Fitting a helical minibinder to an Asgard C2HC/C3H-type domain protein

This site poses a problem of mixed chemistry. The target, a C2HC/C3H-type domain-containing protein from the Asgard group, presents valines and leucines on its helices, bordered by charged side chains and proline-bearing loops. A binder has to cover the greasy surface while leaving nearby polar groups with either water or a partner.

Target sequence: MPKRSRCPHCGRLFNRDVLDEHIRKCRSRTHVTPSDSKKPKRKLLIVDGNNVAYHLRPRGKPRVANLVLAYQSLIRAGFKPTIVVSSALVHQIDKPESLRELLSRGLAIEAPRGTNDDFAIIQAAKKKNADIVSNDRFLDWIERFPWIDSRLRRYRMTPTGLILV

The starting minibinder, 86 residues long: MRERIRELLYEQQDLMMEMFILAIILGKEYIEEFERFSDEYFETLERVMRRLEEGEMSEETVVREFEELIRKLKEFLERLEEKLKQ

Backbone model:
């Protein structure tokens, strides 16, 4: 049995006897950030919705719950996420009406029909000057868009939330 | 028994998703209430998962804890559904 567990806010390993106290302090620090007078931090994120929805789905349907958990985790960590999904996802996902509500509220947006969703994600991240959240490496796109390397944020999905790696 | 724990985690995630959707439909006051509920929920979930991983809680006990969490989630969800009807 592991003696250490990761903080859901920062992802660092801690011994169990200090983890709860660290979590409380880490959550507070996320809400009360020190001033950094040199540069703004990129808080805008474009989330690869298909990648997240299919995460931990070995043979099942992609899940709206994955999208919501990712969104909540990123909001709690102080980011401003927008989820991009393919136009096909609503026909594949476990609870289409719930996805439609995310779309109607602007928490998610569909890539235009007939458009590659990886390309739509890249274009949205460029337009908004945002980082991309995905475990896809985007290898087919890096020659055309070399900036992806420095703006791609990988993640872990835990029972309690998404953690940026 | 590990498969049962996974099934219960997925059910909890689905319930939390449903409550999130209802809270955003109902508006700011309900979003704030849901956020307070979910802070407490995640603190409990993290504690249970840690104790399982560290061998301080049996899998049978984890199942019972998760069933209680699901009961609380369903009660909260029912309250949100009642507000939607108003």
């Amino acid at each position: 049995m592991p003696k250490r567990s990761r903080c859901p806010h920062c992802g660092r390993l801690f011994n169990r006897d200090v983890l709860d106290e660290h979590i409380r302090k880490c959550r507070s620090r996320t809400h009360v950030t020190p001033s950094d007078s040199k540069k703004p931090k990129r808080k805008l994120l474009i989330v690869d919705g298909n990648n997240v929805a299919y995460h931990l789905r070995p043979r099942g349907k992609p899940r709206v719950a994955n999208l919501v958990l990712a969104y909540q985790s990123l909001i709690r960590a102080g980011f401003k996420p927008t989820i991009v999904v393919s136009s096909a996802l609503v026909h594949q996902i476990d609870k289409p009406e719930s996805l439609r509500e995310l779309l109607s509220r602007g928490l998610a947006i569909e890539a235009p029909r007939g458009t590659n969703d990886d390309f739509a994600i890249i274009q949205a991240a460029k337009k908004k000057n945002a980082d991309i959240v995905s475990n896809d490496r985007f290898l087919d796109w890096i020659e055309r868009f070399p900036w992806i390397d420095s703006r791609l944020r990988r993640y872990r999905m835990t029972p309690t939330g998404l953690i940026l790696v | 028994m590990r498969e049962r724990i996974r099934e219960l985690l997925y059910e909890q995630q689905d319930l939390m998703m449903e409550m999130f959707i209802l809270a955003i439909i109902l508006g700011k006051e309900y979003i704030e209430e849901f956020e307070r509920f979910s802070d407490e929920y995640f603190e409990t979930l993290e504690r249970v998962m840690r104790r399982l991983e560290e061998g301080e809680m049996s899998e049978e006990t984890v199942v019972r804890e998760f069933e209680e969490l699901i009961r609380k989630l369903k009660e909260f969800l029912e309250r949100l559904e009642e507000k939607l009807k108003q």

Every structure and binding effect here is computed by a predictive model, not measured. Each trial applies script-chosen mutations to the best design so far. Residues belong to the binder unless marked as the target's.

Trial 1. L9M+E54M changes a first-helix leucine that rests on target P159 and a second-helix glutamate with no lasting target contact. Computed binding goes down. M9 still meets the proline and M54 finds no partner, so the contacts neither explain the loss nor show which mutation causes it.

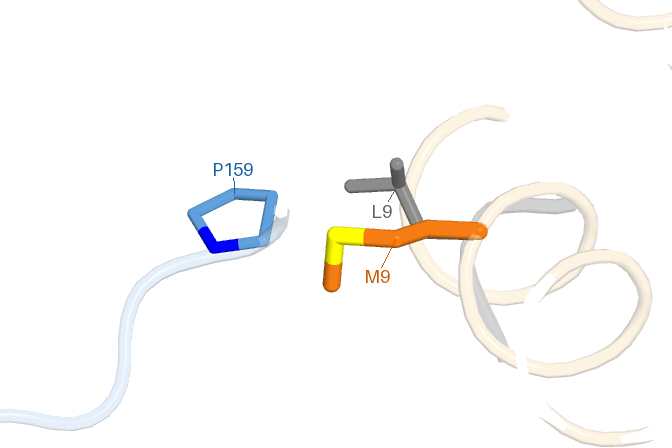
L9M beside target P159, with the old side chain in gray, the new one in orange and the target in blue. The close-ups each come from a single predicted structure, whose polar contacts are dashed; some don't hold up in repeat predictions, and the text doesn't count them.

Trial 2. I25L rearranges the branching of a first-helix side chain lying against target E101. The variant is expected to be a weaker binder. L25 keeps that contact, while F20 gains one with target L102 and I24 with target R105. More contacts evidently need not mean a better prediction.

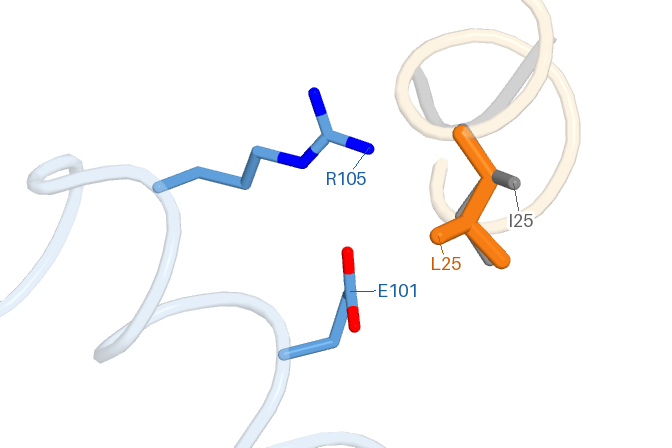
I25L with target E101 and R105.

Trial 3. R6M replaces an arginine early in the first helix that has no steady contact with the target. Computed binding goes up, and the mutation is carried forward. M6 makes no steady contact either. Removing a positive charge may suit this arginine-rich site, but that is conjecture.

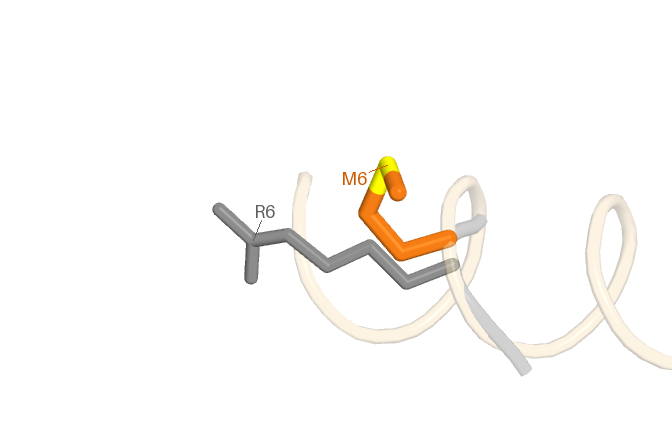
R6M, with no target residue near enough to draw.

Trial 4. Y10F removes the hydroxyl from a ring that leans on target R63, to which this residue also makes a backbone hydrogen bond. The result is a stronger predicted binder, so F10 stays. It keeps both interactions and adds target P58, suggesting that a less polar ring sits more comfortably by this loop's proline.

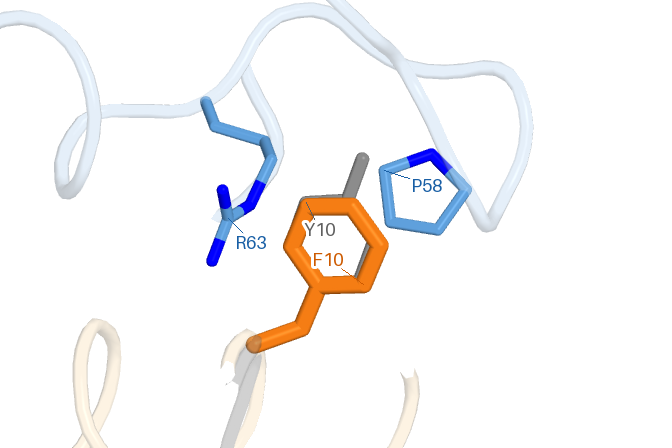
Y10F with target P58 and R63, the old binder overlaid on the new pose.

Trial 5. M17L alters a first-helix residue nestled against target V64, A65 and V68. Computed binding falls. Leucine touches the same residues and I24 gains contact with target R105, but F10 loses its backbone hydrogen bond to target R63 and E18 its salt bridge to target K95. D14 also escapes the like charge of target D94. Branched leucine may seat the helix differently from flexible methionine, at a cost to nearby polar pairs.

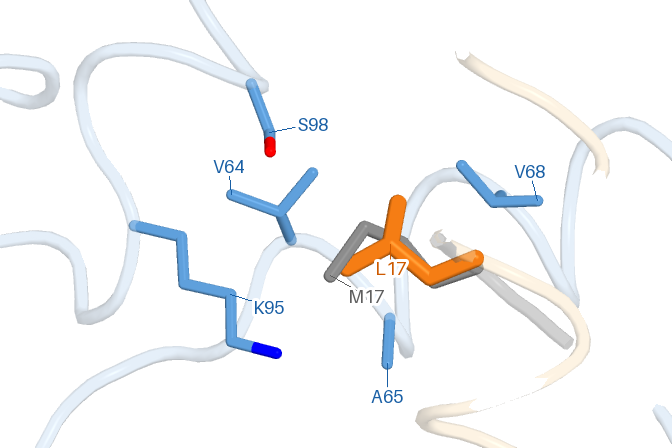
M17L among target V64, A65, V68, K95 and S98.

Trial 6. F20H+E46D changes a first-helix ring surrounded by target V68, Y71, Q72, L102 and L107, and shortens a second-helix glutamate touching target T160. Computed binding drops sharply. The binder can no longer be placed reliably. Polar histidine is plausibly a poor match for this largely hydrophobic pocket, though E46D may share the blame.

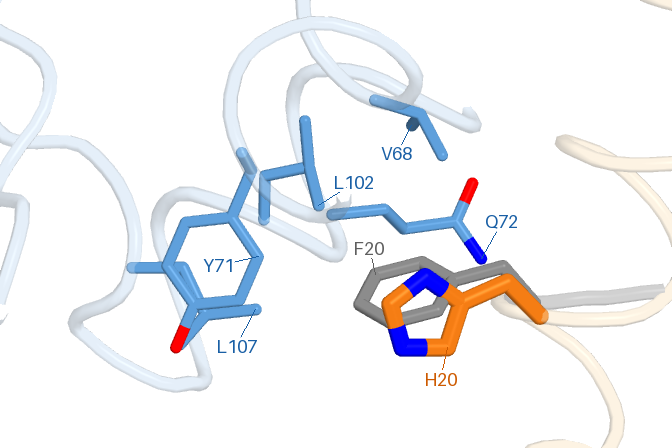
F20H overlaid on the earlier design's pose, with target V68, Y71, Q72, L102 and L107.

Trial 7. F20S+S38A replaces the same pocket ring, along with a second-helix serine that grazes target Q72. This is expected to be a much weaker binder, and again no trustworthy pose emerges. Little serine would probably leave the pocket unfilled, although its effect cannot be separated from that of S38A.

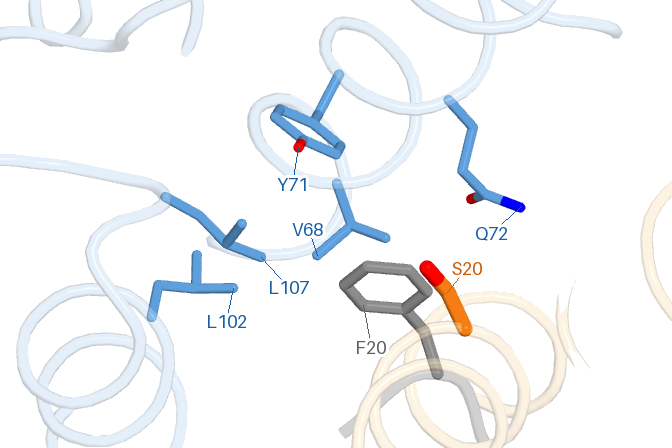
F20S with target V68, Y71, Q72, L102 and L107.

Trial 8. M16K+I21L changes two first-helix residues: M16 just brushes target Q72, and I21 lies against target S98, E101 and L102. Computed binding goes down steeply, leaving the new contacts uncertain. Lysine may bring an unwelcome charge near target L69 and R76, or leucine may fit poorly where isoleucine sat.

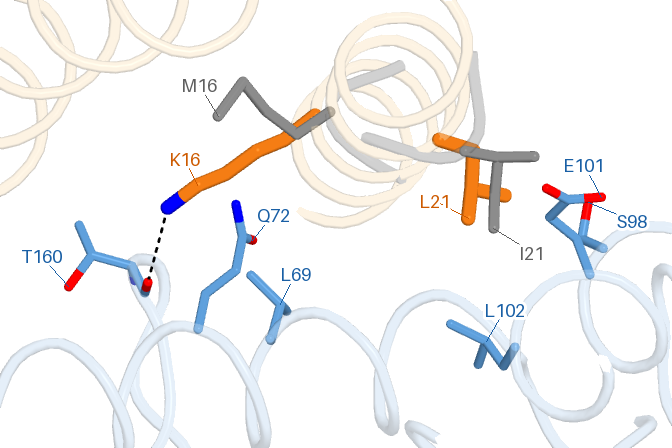
M16K+I21L with target L69, Q72, S98, E101, L102 and T160.

Trial 9. F20W enlarges the ring held between target V68, Y71, Q72, L102 and L107. A large loss of computed binding follows. Tryptophan reaches all of these except target L102. I24 loses its backbone hydrogen bond to target R105 and F42 leaves target L69, while L45 gains target P159. The bulkier ring probably nudges the binder out of position, so size appears to matter here as well as greasiness.

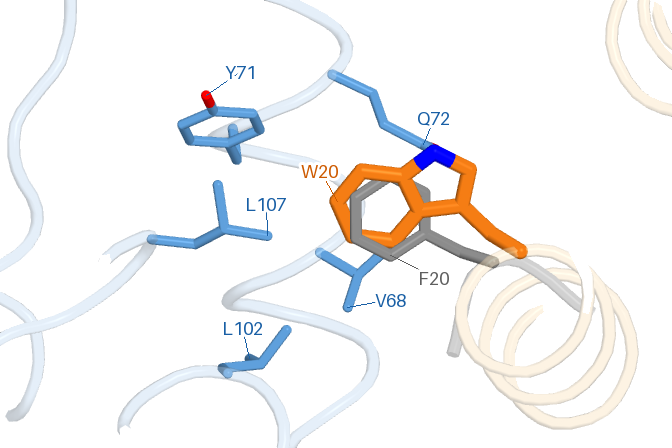
F20W with target V68, Y71, Q72, L102 and L107.

Trial 10. E43R reverses the charge of a second-helix residue with no regular target partner. Computed binding is about the same, and E43 is retained. The pose shifts, but arginine finds no partner either, which may be why the reversal matters so little.

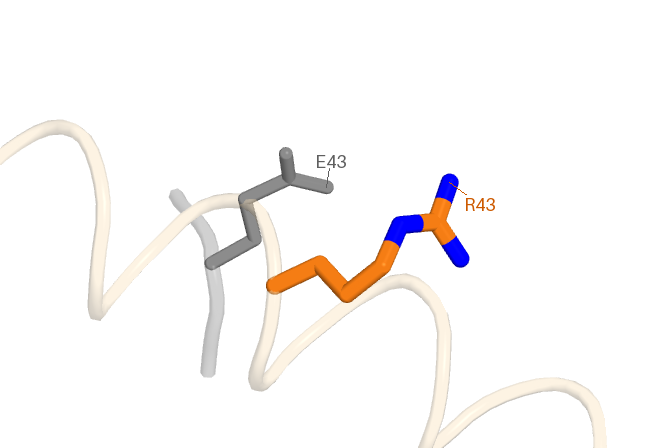
E43R, with no target residue close enough to show.

Trial 11. I24L swaps a first-helix residue that touches target E101 and makes a backbone hydrogen bond to target R105. Predicted binding holds level, so isoleucine stays. Leucine preserves the bond and rests on target R105 instead of E101, apparently an even trade.

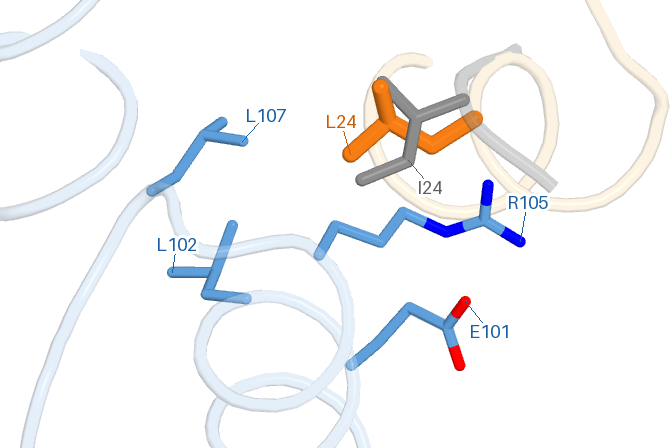
I24L with target E101, L102, R105 and L107.

Trial 12. L45M lengthens a second-helix side chain sitting on target T160. There is little change in computed binding, and the mutation is not kept. M45 holds the same contact, and Q13 gains a hydrogen bond to the backbone of target P159. This loop seems to accept more than one hydrophobic shape.

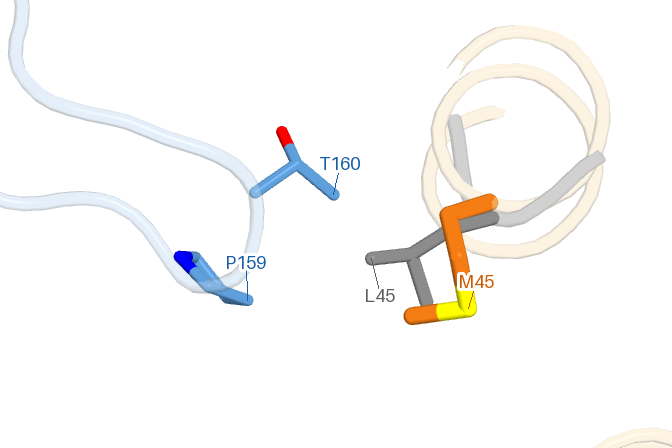
L45M beside target P159 and T160.

Trial 13. M16Y+F42I changes the methionine that skims target Q72 and a second-helix phenylalanine touching target L69, R76 and T160. Computed binding rises, and both mutations join the best design so far. Y16 spreads over target V68, L69 and Q72 and hydrogen bonds to target R76, while I42 touches only target T160. Further hydrogen bonds link Q13 to the backbone of target P159, E35 to target Q72, and S38 to target R76. Tyrosine's ring and hydroxyl suit such a mixed surface, and the smaller I42 may make room for it, but neither mutation is tested alone.

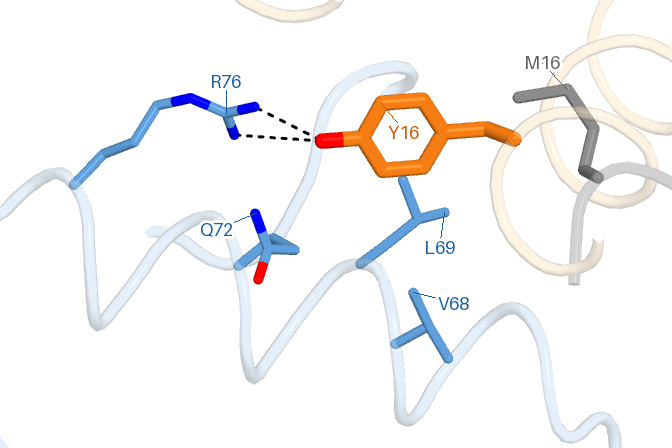
M16Y with target V68, L69, Q72 and R76.

Trial 14. E35S shortens the second-helix glutamate now hydrogen bonded to target Q72. The variant is expected to bind about as well, and E35 remains. That bond disappears, as does the one from S38 to target R76. They probably add little, since water can satisfy exposed polar groups too.

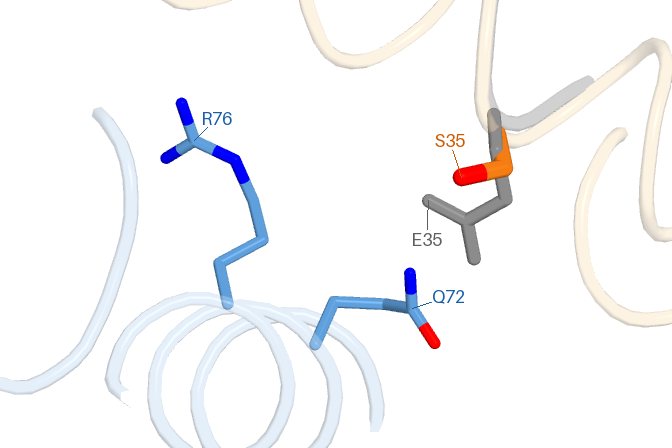
E35S with target Q72 and R76.

Trial 15. Y16L+M49K replaces the tyrosine engaging target V68, L69, Q72 and R76, and a second-helix methionine on target P159. Computed binding plunges. Neither new residue holds a steady contact. F10 shifts its packing from target P58 to R63, D14 loses a salt bridge to target R59, and F20 parts from target L102. Giving up packing on both helices likely loosens the wider interface, though each mutation's share is unknown.

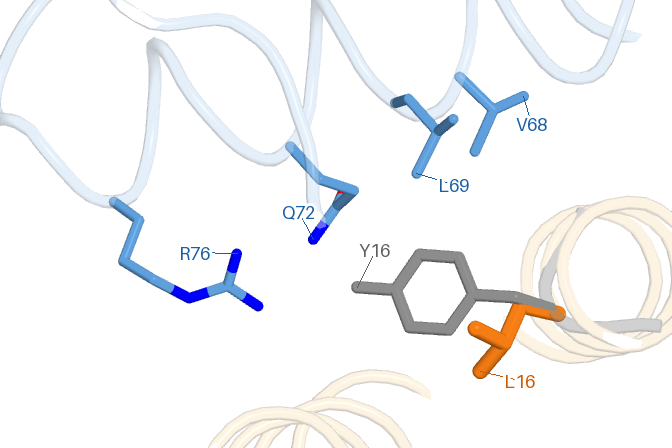
Y16L with target V68, L69, Q72 and R76.

Trial 16. L45I moves the branch point of the leucine that now touches target P159 and T160. Computed binding hardly moves, and leucine is kept. I45 meets only target T160, and I42 gains target R76. F20 loses target L102, I24 loses target E101, and Y16 no longer hydrogen bonds to target R76. This hints that the tyrosine's packing matters more than its hydrogen bond.

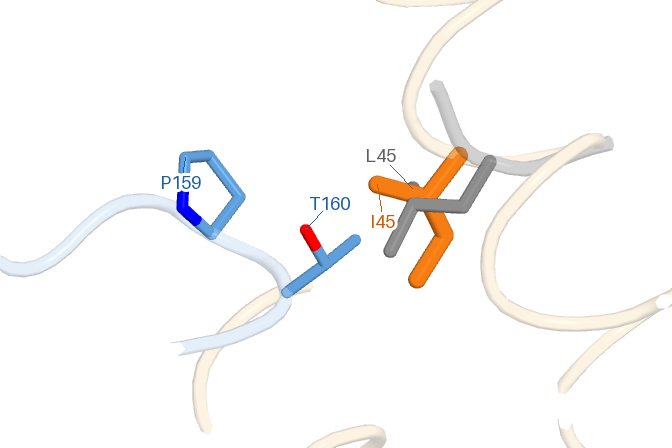
L45I beside target P159 and T160.

Trial 17. M49F puts a ring in place of the methionine resting on target P159. The prediction is for much the same binding, so M49 stays. Phenylalanine covers the same proline, suggesting that either nonpolar side chain will serve.

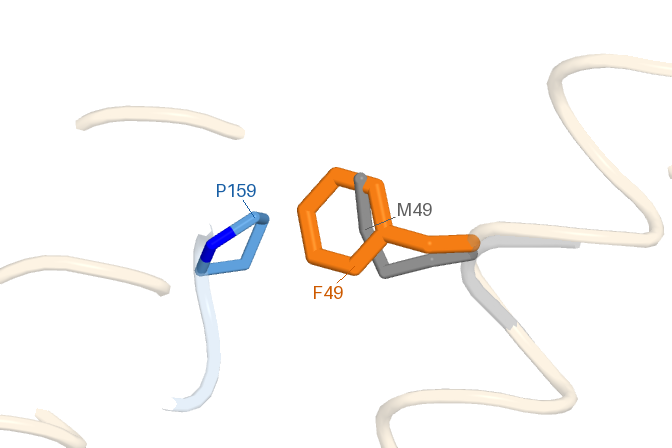
M49F beside target P159.

The overall best design comes from trial 13 and carries R6M+Y10F+M16Y+F42I. It is expected to be a much stronger binder than the start, and its interface is modelled with confidence.

Final sequence: MRERIMELLFEQQDLYMEMFILAIILGKEYIEEFERFSDEYIETLERVMRRLEEGEMSEETVVREFEELIRKLKEFLERLEEKLKQ

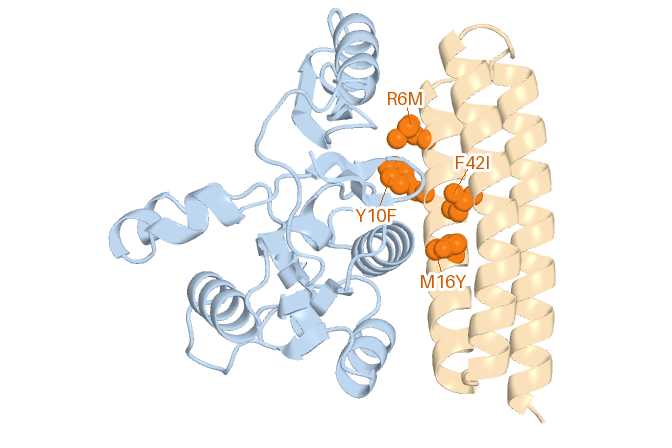
The final complex, with the target in pale blue, the binder in pale orange and the side chains that differ from the start as orange spheres.

For this target, the predictions favor a first helix with a closely fitted hydrophobic face. Phenylalanine at 20 fills the pocket by target V68, Y71 and L107, and methionine at 17 does better than leucine over target V64 and A65. Phenylalanine beats tyrosine at 10, near target P58, and methionine beats arginine at 6, outside the contact surface. Tyrosine at 16, paired with isoleucine at 42, covers the stretch from target V68 to R76.

Around this core, the favored model pairs D14 with target R59 and R63, E18 with target K95, and D39 with target R76, though no trial mutates these binder residues. Positions 24, 45 and 49 tolerate the nonpolar alternatives tried, and the changes at 35 and 43 make little difference. The predictions argue against tryptophan at 20 and leucine at 17 or 25. Less certainly, because the evidence comes from paired mutations, they also disfavor small or polar residues at 20, lysine or leucine at 16, and lysine at 49.